# A helical minibinder on an XRE family regulator

The surface that the binder covers is mostly helical, a mixture of aromatic, aliphatic and polar side chains bordered by loops. It belongs to an XRE family transcriptional regulator from an unclassified Pantoea, and the sequence used may be a single domain of that protein. All structures and binding effects described here come from computation, and none is an experimental finding.

Target: MDGHTSPARFLAYLLTEHDISETQLCDRCGLDSDIAWAFLAGHLPVTQTLAEQLGTVFHSPGFWLTRQAIWMRARSDADAQAGCDGTPPC

Starting design, a minibinder of 93 residues: SPSDRAARYAEAQRMLNDILFNIYYAFKKKGPEAKAGMSPEDFVEKFRKILIESGQLDKIADRLDELEESGETDYSEIYVEFAEEMAEIIKKA

Structure prediction before any mutation:
Amino acid sequence: MDGHTSPARFLAYLLTEHDISETQLCDRCGLDSDIAWAFLAGHLPVTQTLAEQLGTVFHSPGFWLTRQAIWMRARSDADAQAGCDGTPPC
Amino acid sequence: SPSDRAARYAEAQRMLNDILFNIYYAFKKKGPEAKAGMSPEDFVEKFRKILIESGQLDKIADRLDELEESGETDYSEIYVEFAEEMAEIIKKA
């Protein structure tokens, strides 16, 4: 939740919040429908191109790249949670 | 050079704002409960000043200079590092 939501799930949240269909998303962002579907299904990361496209409607390209980075870090931390965090002791 | 430093600060300001918006959505859920909270724009405006006064803009600019000198183009570590640090400052404010 607190930054653990994937970019794909966050986009789905925004679409629901603003009552925007996938078709409207594609039209507004200039997205191919196959790309939009694959991203929302969690099969594609936020690339520079996708960040730029999404950023024309929602926030900015940097917002989406930051979201991706935060989420990937949270995933890595969760995977290491049962053991050490992967940071050696100083 | 001073002109390179000015461009770096402009980039750092954009990054600071992008990170602040992401922190907003980590703290403030969309929904009826979030309605009692600050708007995203008001949140960013309020905490941008606090974070600049705490030196975060200078730190971001320094890290961007380091990346340019090294030729690194992947900013993921900067995004995460500052998101975590900035979120802690905001929690204490």

Binder helix 1 lies across target F10, H59, S60 and F63, while helix 4 covers the target's stretch from L65 to R73. Each mutant is built on, and compared with, the best design so far, called the template.

## Nonpolar contacts on both helices

The first mutation is F21L, in binder helix 1, where the phenylalanine rests against target H59 and F63. Next to the template, the mutant is predicted to bind about equally well. Leucine keeps both partners, and binder A26 and A87 pick up contacts near the target's N terminus. An aromatic ring appears dispensable here, but the template stays as it is.

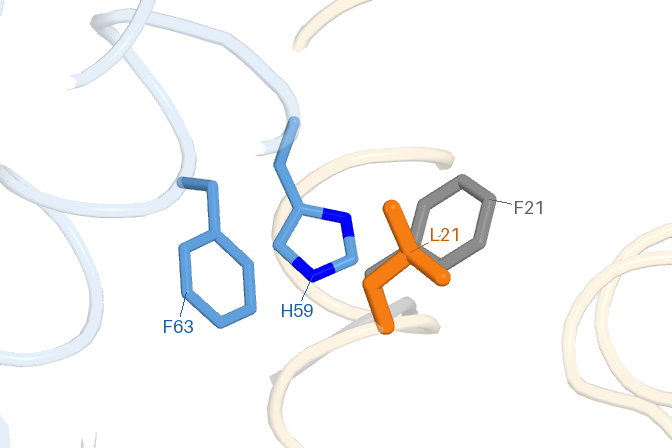
Binder F21L beside target H59 and F63, with the old side chain in gray, the new one in orange and target residues in blue. Here and below, any dashes link polar atoms that lie close in one sampled model; only those that persist from model to model count as bonds in the text.

V80W changes a valine in helix 4 that touches target A69 and R73. The predicted effect is weaker binding. Tryptophan keeps R73 but trades A69 for I70, and binder E84 no longer sits near the like charge of target D77. Despite that relief, the indole is probably too bulky to settle where valine does.

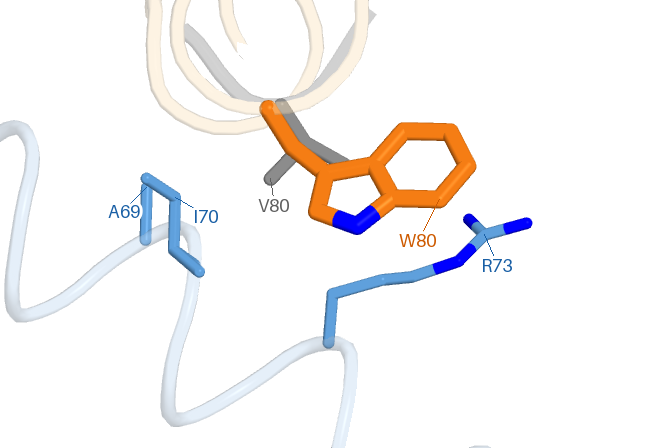
Binder V80W with target A69, I70 and R73.

Y25H alters the helix 1 tyrosine that lies against target F10, H59 and F63. With it, the modelled complex is far weaker. No reliable pose emerges, so the new contacts are unknown. A smaller, more polar ring may be a poor partner for this aromatic cluster.

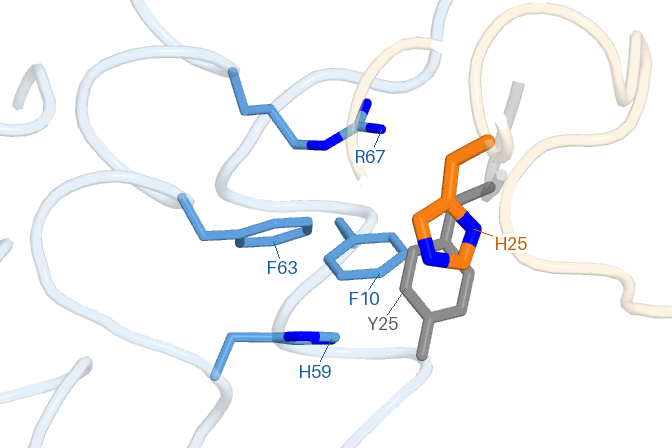
Binder Y25H with target F10, H59, F63 and R67.

## Helix 1 near target S60 and T66

D18E/I19Q changes two neighbors. Binder D18 hydrogen-bonds to target S60 and sits against G62 and F63, whereas I19 only grazes target T66. The pair is computed to be highly unfavorable for binding. The mutant cannot be placed with confidence. Lengthening the acid could spoil its hydrogen bond, but the two mutations cannot be judged separately.

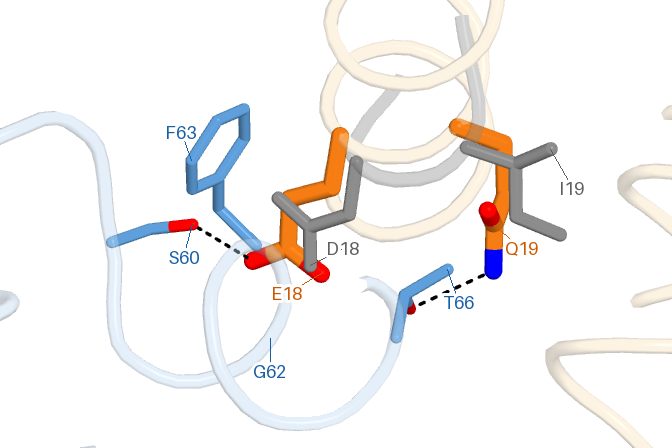
Binder D18E/I19Q with target S60, G62, F63 and T66.

I19K replaces only the isoleucine that brushes target T66. In the prediction, it seems to hurt binding. Lysine finds no lasting partner. Binder N22 loses its hydrogen bond to the backbone of target F63 and its contact with R67, while V80 takes over from A83 against target I70. The isoleucine may help to position the surrounding interface.

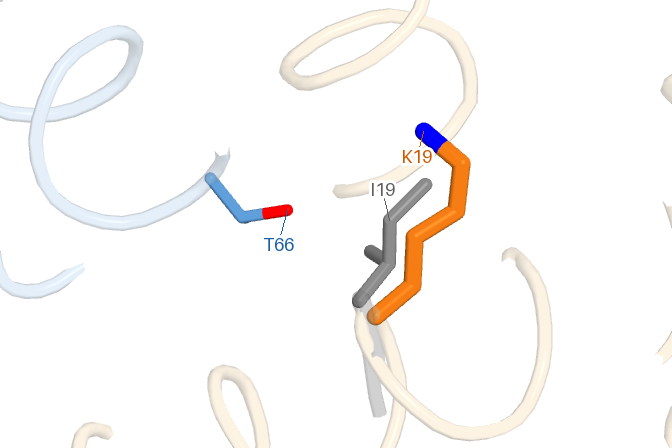
Binder I19K with target T66.

## Helix 4 over target L65 and T66

Y79R replaces a binder tyrosine that covers target L65, T66 and A69. Compared with the template, this mutant is predicted to bind far better. Arginine retains all three contacts and adds a hydrogen bond to T66. Its long aliphatic stem can plausibly stand in for the ring while its guanidinium group satisfies the threonine. Y79R becomes the template.

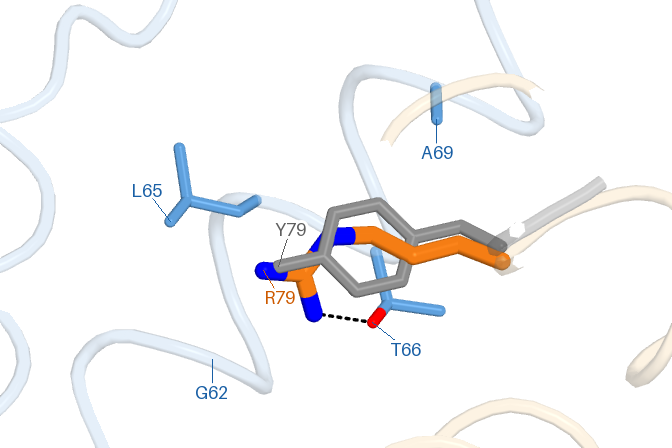
Binder Y79R with target G62, L65, T66 and A69.

## The aromatic cluster and the polar edges

Y25F removes the hydroxyl from the binder ring that meets target F10, H59 and F63. Binding is expected to become neither stronger nor weaker. Phenylalanine keeps the same partners, suggesting that the ring does the work. The template retains tyrosine.

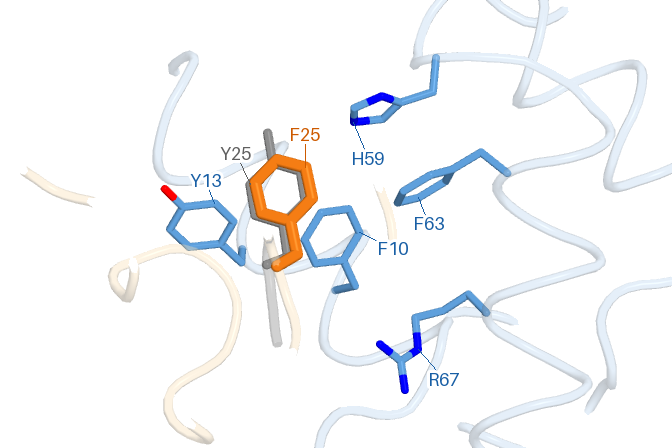
Binder Y25F with target F10, Y13, H59, F63 and R67.

E84D shortens a helix 4 glutamate that, in this template, makes only glancing contact with target M1. When it is introduced, the modelled complex is about as tight as before. Aspartate forms a salt bridge with target R73, yet the mutation earns no place in the template. An exposed ion pair may barely repay the cost of displacing water.

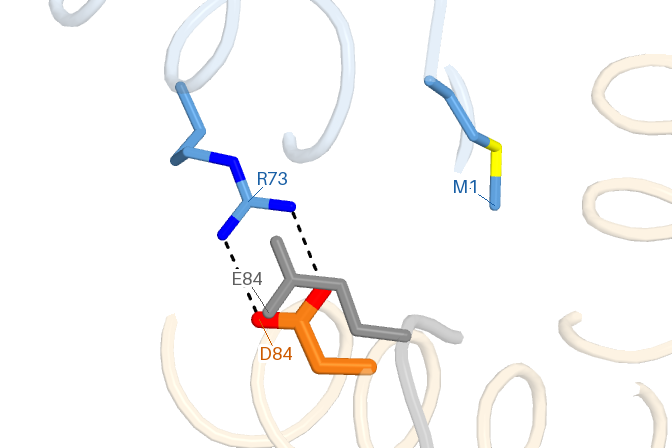
Binder E84D with target M1 and R73.

D18E/A83Q lengthens both the binder aspartate bonded to target S60 and the alanine touching target I70. The combination is predicted to be very unfavorable. E18 still meets target G62 and F63, but the hydrogen bond to S60 is gone. Q83 stays against I70, which binder N22 no longer reaches. Both the missing bond and crowding at I70 could contribute.

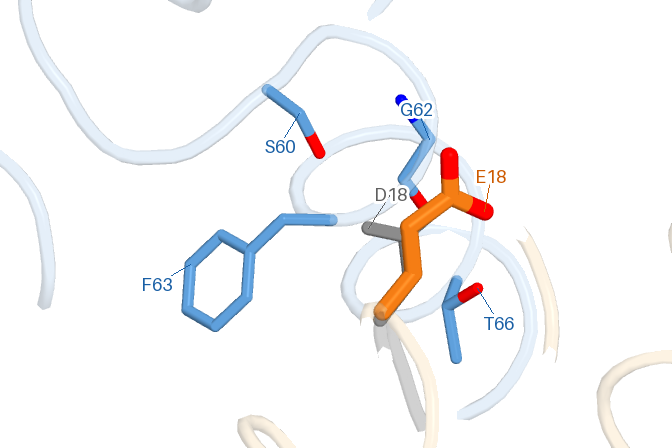
Binder D18E, one of the two mutations, with target S60, G62, F63 and T66.

D18Y, on its own, puts a large ring in place of the aspartate at target S60, G62 and F63. The calculation suggests that it hurts binding severely. No dependable pose results. The likely explanation is that this site suits a short hydrogen-bond acceptor, a role that tyrosine is too large to fill.

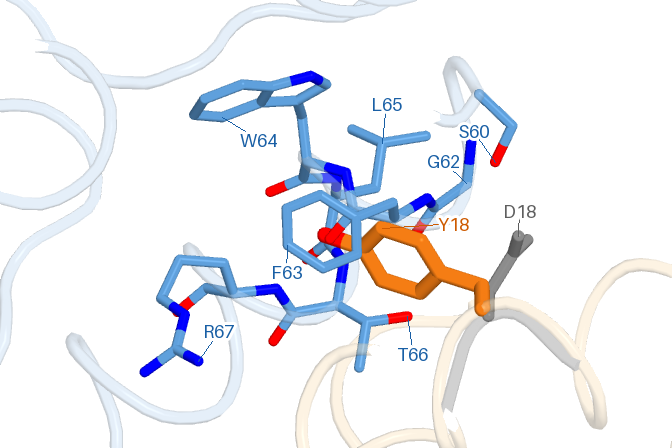
Binder D18Y laid onto the template's pose, with target S60 and G62 through R67.

Y25F/E81D changes the binder tyrosine at target F10, H59 and F63 together with a helix 4 glutamate that has no persistent target contact. Next to the template, the mutant is predicted to bind better. F25 keeps the ring's partners, and D81 forms a salt bridge with target R73. Since Y25F alone is neutral on the same template, the gain probably comes from E81D, though the two could cooperate. The shorter acid may hold its charge in a better place for the arginine. Both mutations are carried forward.

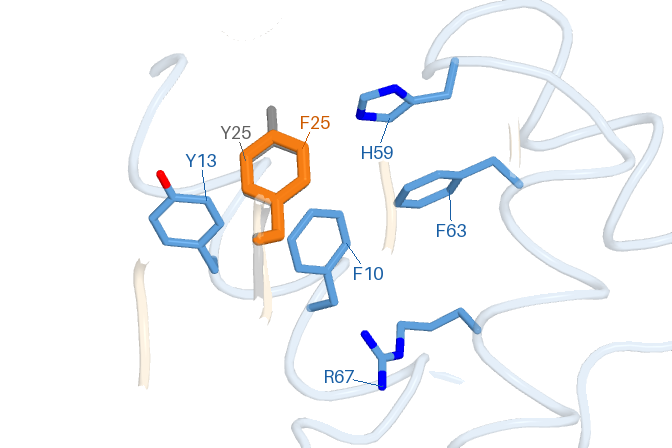
Binder Y25F, one of the two mutations, with target F10, Y13, H59, F63 and R67.

F21Q/K30S alters the binder phenylalanine against target H59 and F63 and a helix 1 lysine with no regular partner on the target. The computed effect on binding is about nil. Q21 hydrogen-bonds to H59 and still touches F63, S30 skims target Y13, and binder E84 is no longer close to target D77. A polar bond may compensate for lost ring contact, although K30S clouds the comparison. Neither mutation is kept.

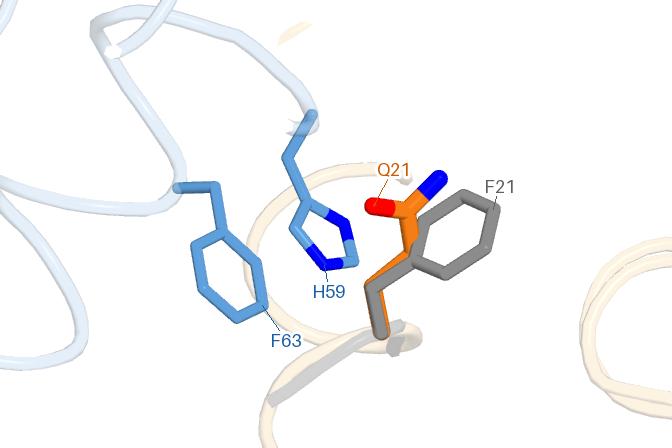
Binder F21Q, one of the two mutations, with target H59 and F63.

## Charged contacts at target R73, T66 and S60

E77R/R79F changes two residues of helix 4. Binder E77 forms a salt bridge with target R73, and R79 lies on target L65 and T66, hydrogen-bonding to the latter. With both mutations, the predicted complex is far weaker. Its pose is too uncertain to supply contacts. E77R would set a positive charge against R73, and phenylalanine cannot donate the bond to T66, so either could be responsible.

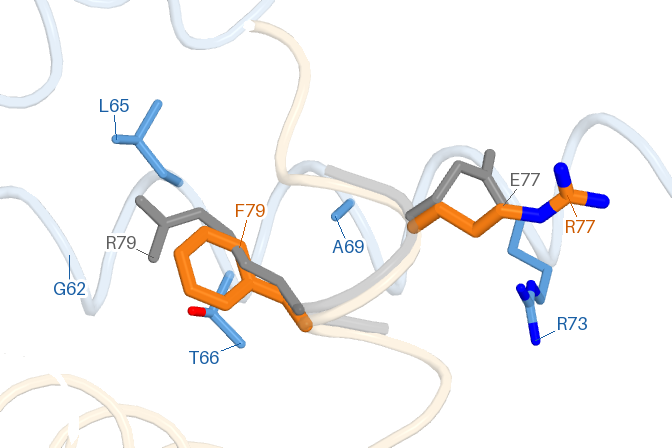
Binder E77R/R79F with target G62, L65, T66, A69 and R73.

D18H/D81E replaces the binder aspartate bonded to target S60 and the one paired with target R73. This is computed to be strongly unfavorable for binding. Again there is no trustworthy pose. D81E undoes the likely source of an earlier gain, and histidine may fit poorly beside S60, but their shares of the loss are unknown.

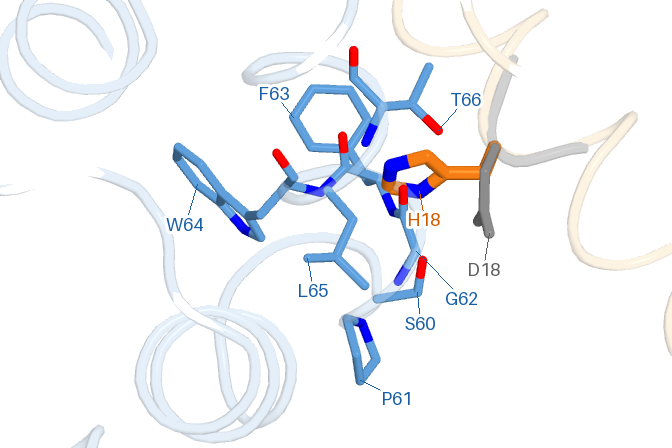
Binder D18H, one of the two mutations, laid onto the template's pose, with target S60 through T66.

## Beside target F10 and I70

F25L exchanges the binder ring against target F10, H59 and F63 for a branched aliphatic group. It appears to weaken predicted binding. Leucine still reaches F10 and F63 but loses H59. Taken with the histidine mutant, this suggests that the site needs both a nonpolar surface and the reach of a six-membered ring.

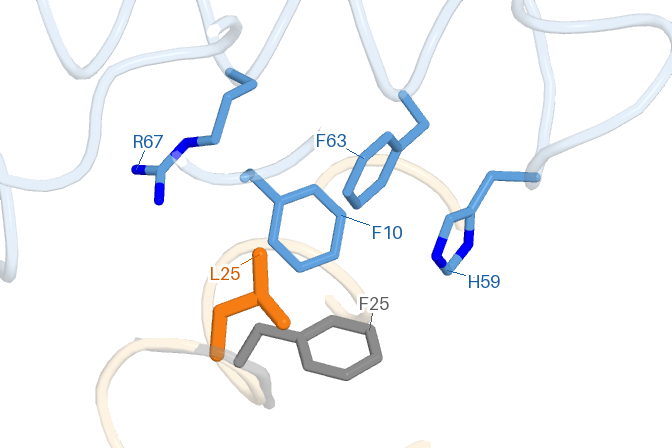
Binder F25L with target F10, H59, F63 and R67.

F25Y/A83E restores the hydroxyl to that ring, still at target F10, H59 and F63, and puts an acid in place of the binder alanine at target I70. Against the template, the mutant is predicted to bind worse. Both new residues keep the old partners. Binder R79 gains a hydrogen bond to the backbone of target G62, while V80 loses I70. Because tyrosine and phenylalanine are interchangeable on an earlier template, suspicion falls on a charge pressed against isoleucine, though A83E is not tested alone.

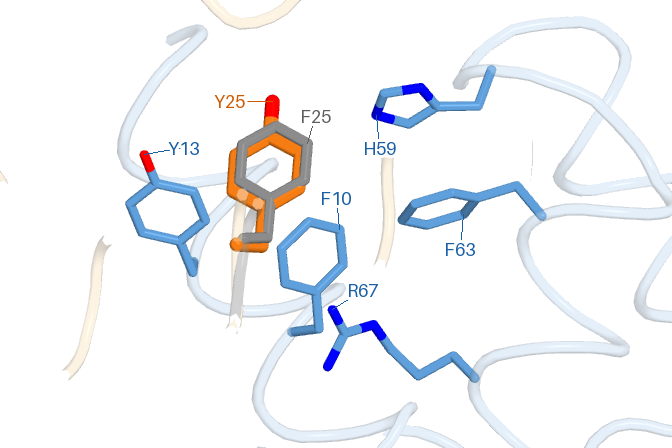
Binder F25Y, one of the two mutations, with target F10, Y13, H59, F63 and R67.

## What the target asks of a binder

The best design overall carries Y25F/Y79R/E81D. It is predicted to bind far better than the starting design, and its interface is modelled with confidence.

Final design: SPSDRAARYAEAQRMLNDILFNIYFAFKKKGPEAKAGMSPEDFVEKFRKILIESGQLDKIADRLDELEESGETDYSEIRVDFAEEMAEIIKKA

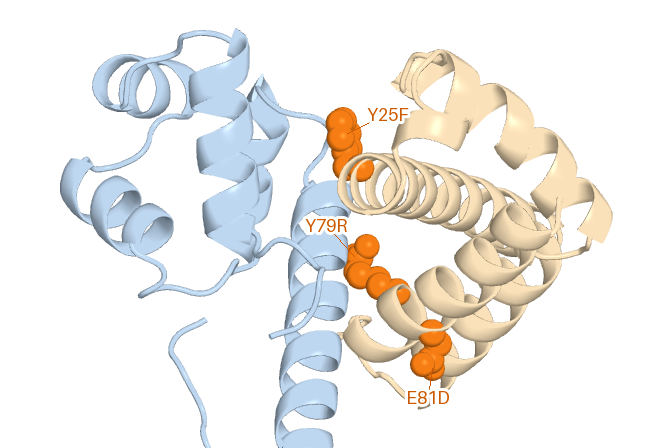
The final complex, with the target in pale blue, the binder in pale orange and side chains that differ from the start as orange spheres.

On binder helix 1, the predictions favor aspartate at position 18 to bond with target S60, and phenylalanine or tyrosine at 25 to span target F10, H59 and F63. Isoleucine is preferred to lysine at 19. Binder N22, never varied, hydrogen-bonds to target R67 and the F63 backbone in the final model. Position 21 is more forgiving, accepting leucine and, alongside K30S, glutamine.

On helix 4, they favor arginine at 79, lying on target L65 and bonding to T66, with compact nonpolar residues at 80 and 83 over target A69 and I70. Binder E77, D81 and E84 all pair with target R73. Placement seems to matter, since aspartate is associated with a gain at 81 but none at 84.

The predictions argue against replacing binder D18, placing histidine or leucine at 25, or putting tryptophan at 80. On the weaker evidence of double mutants, they also discourage long polar side chains at 83, a positive charge facing target R73, and giving up the hydrogen bond to target T66.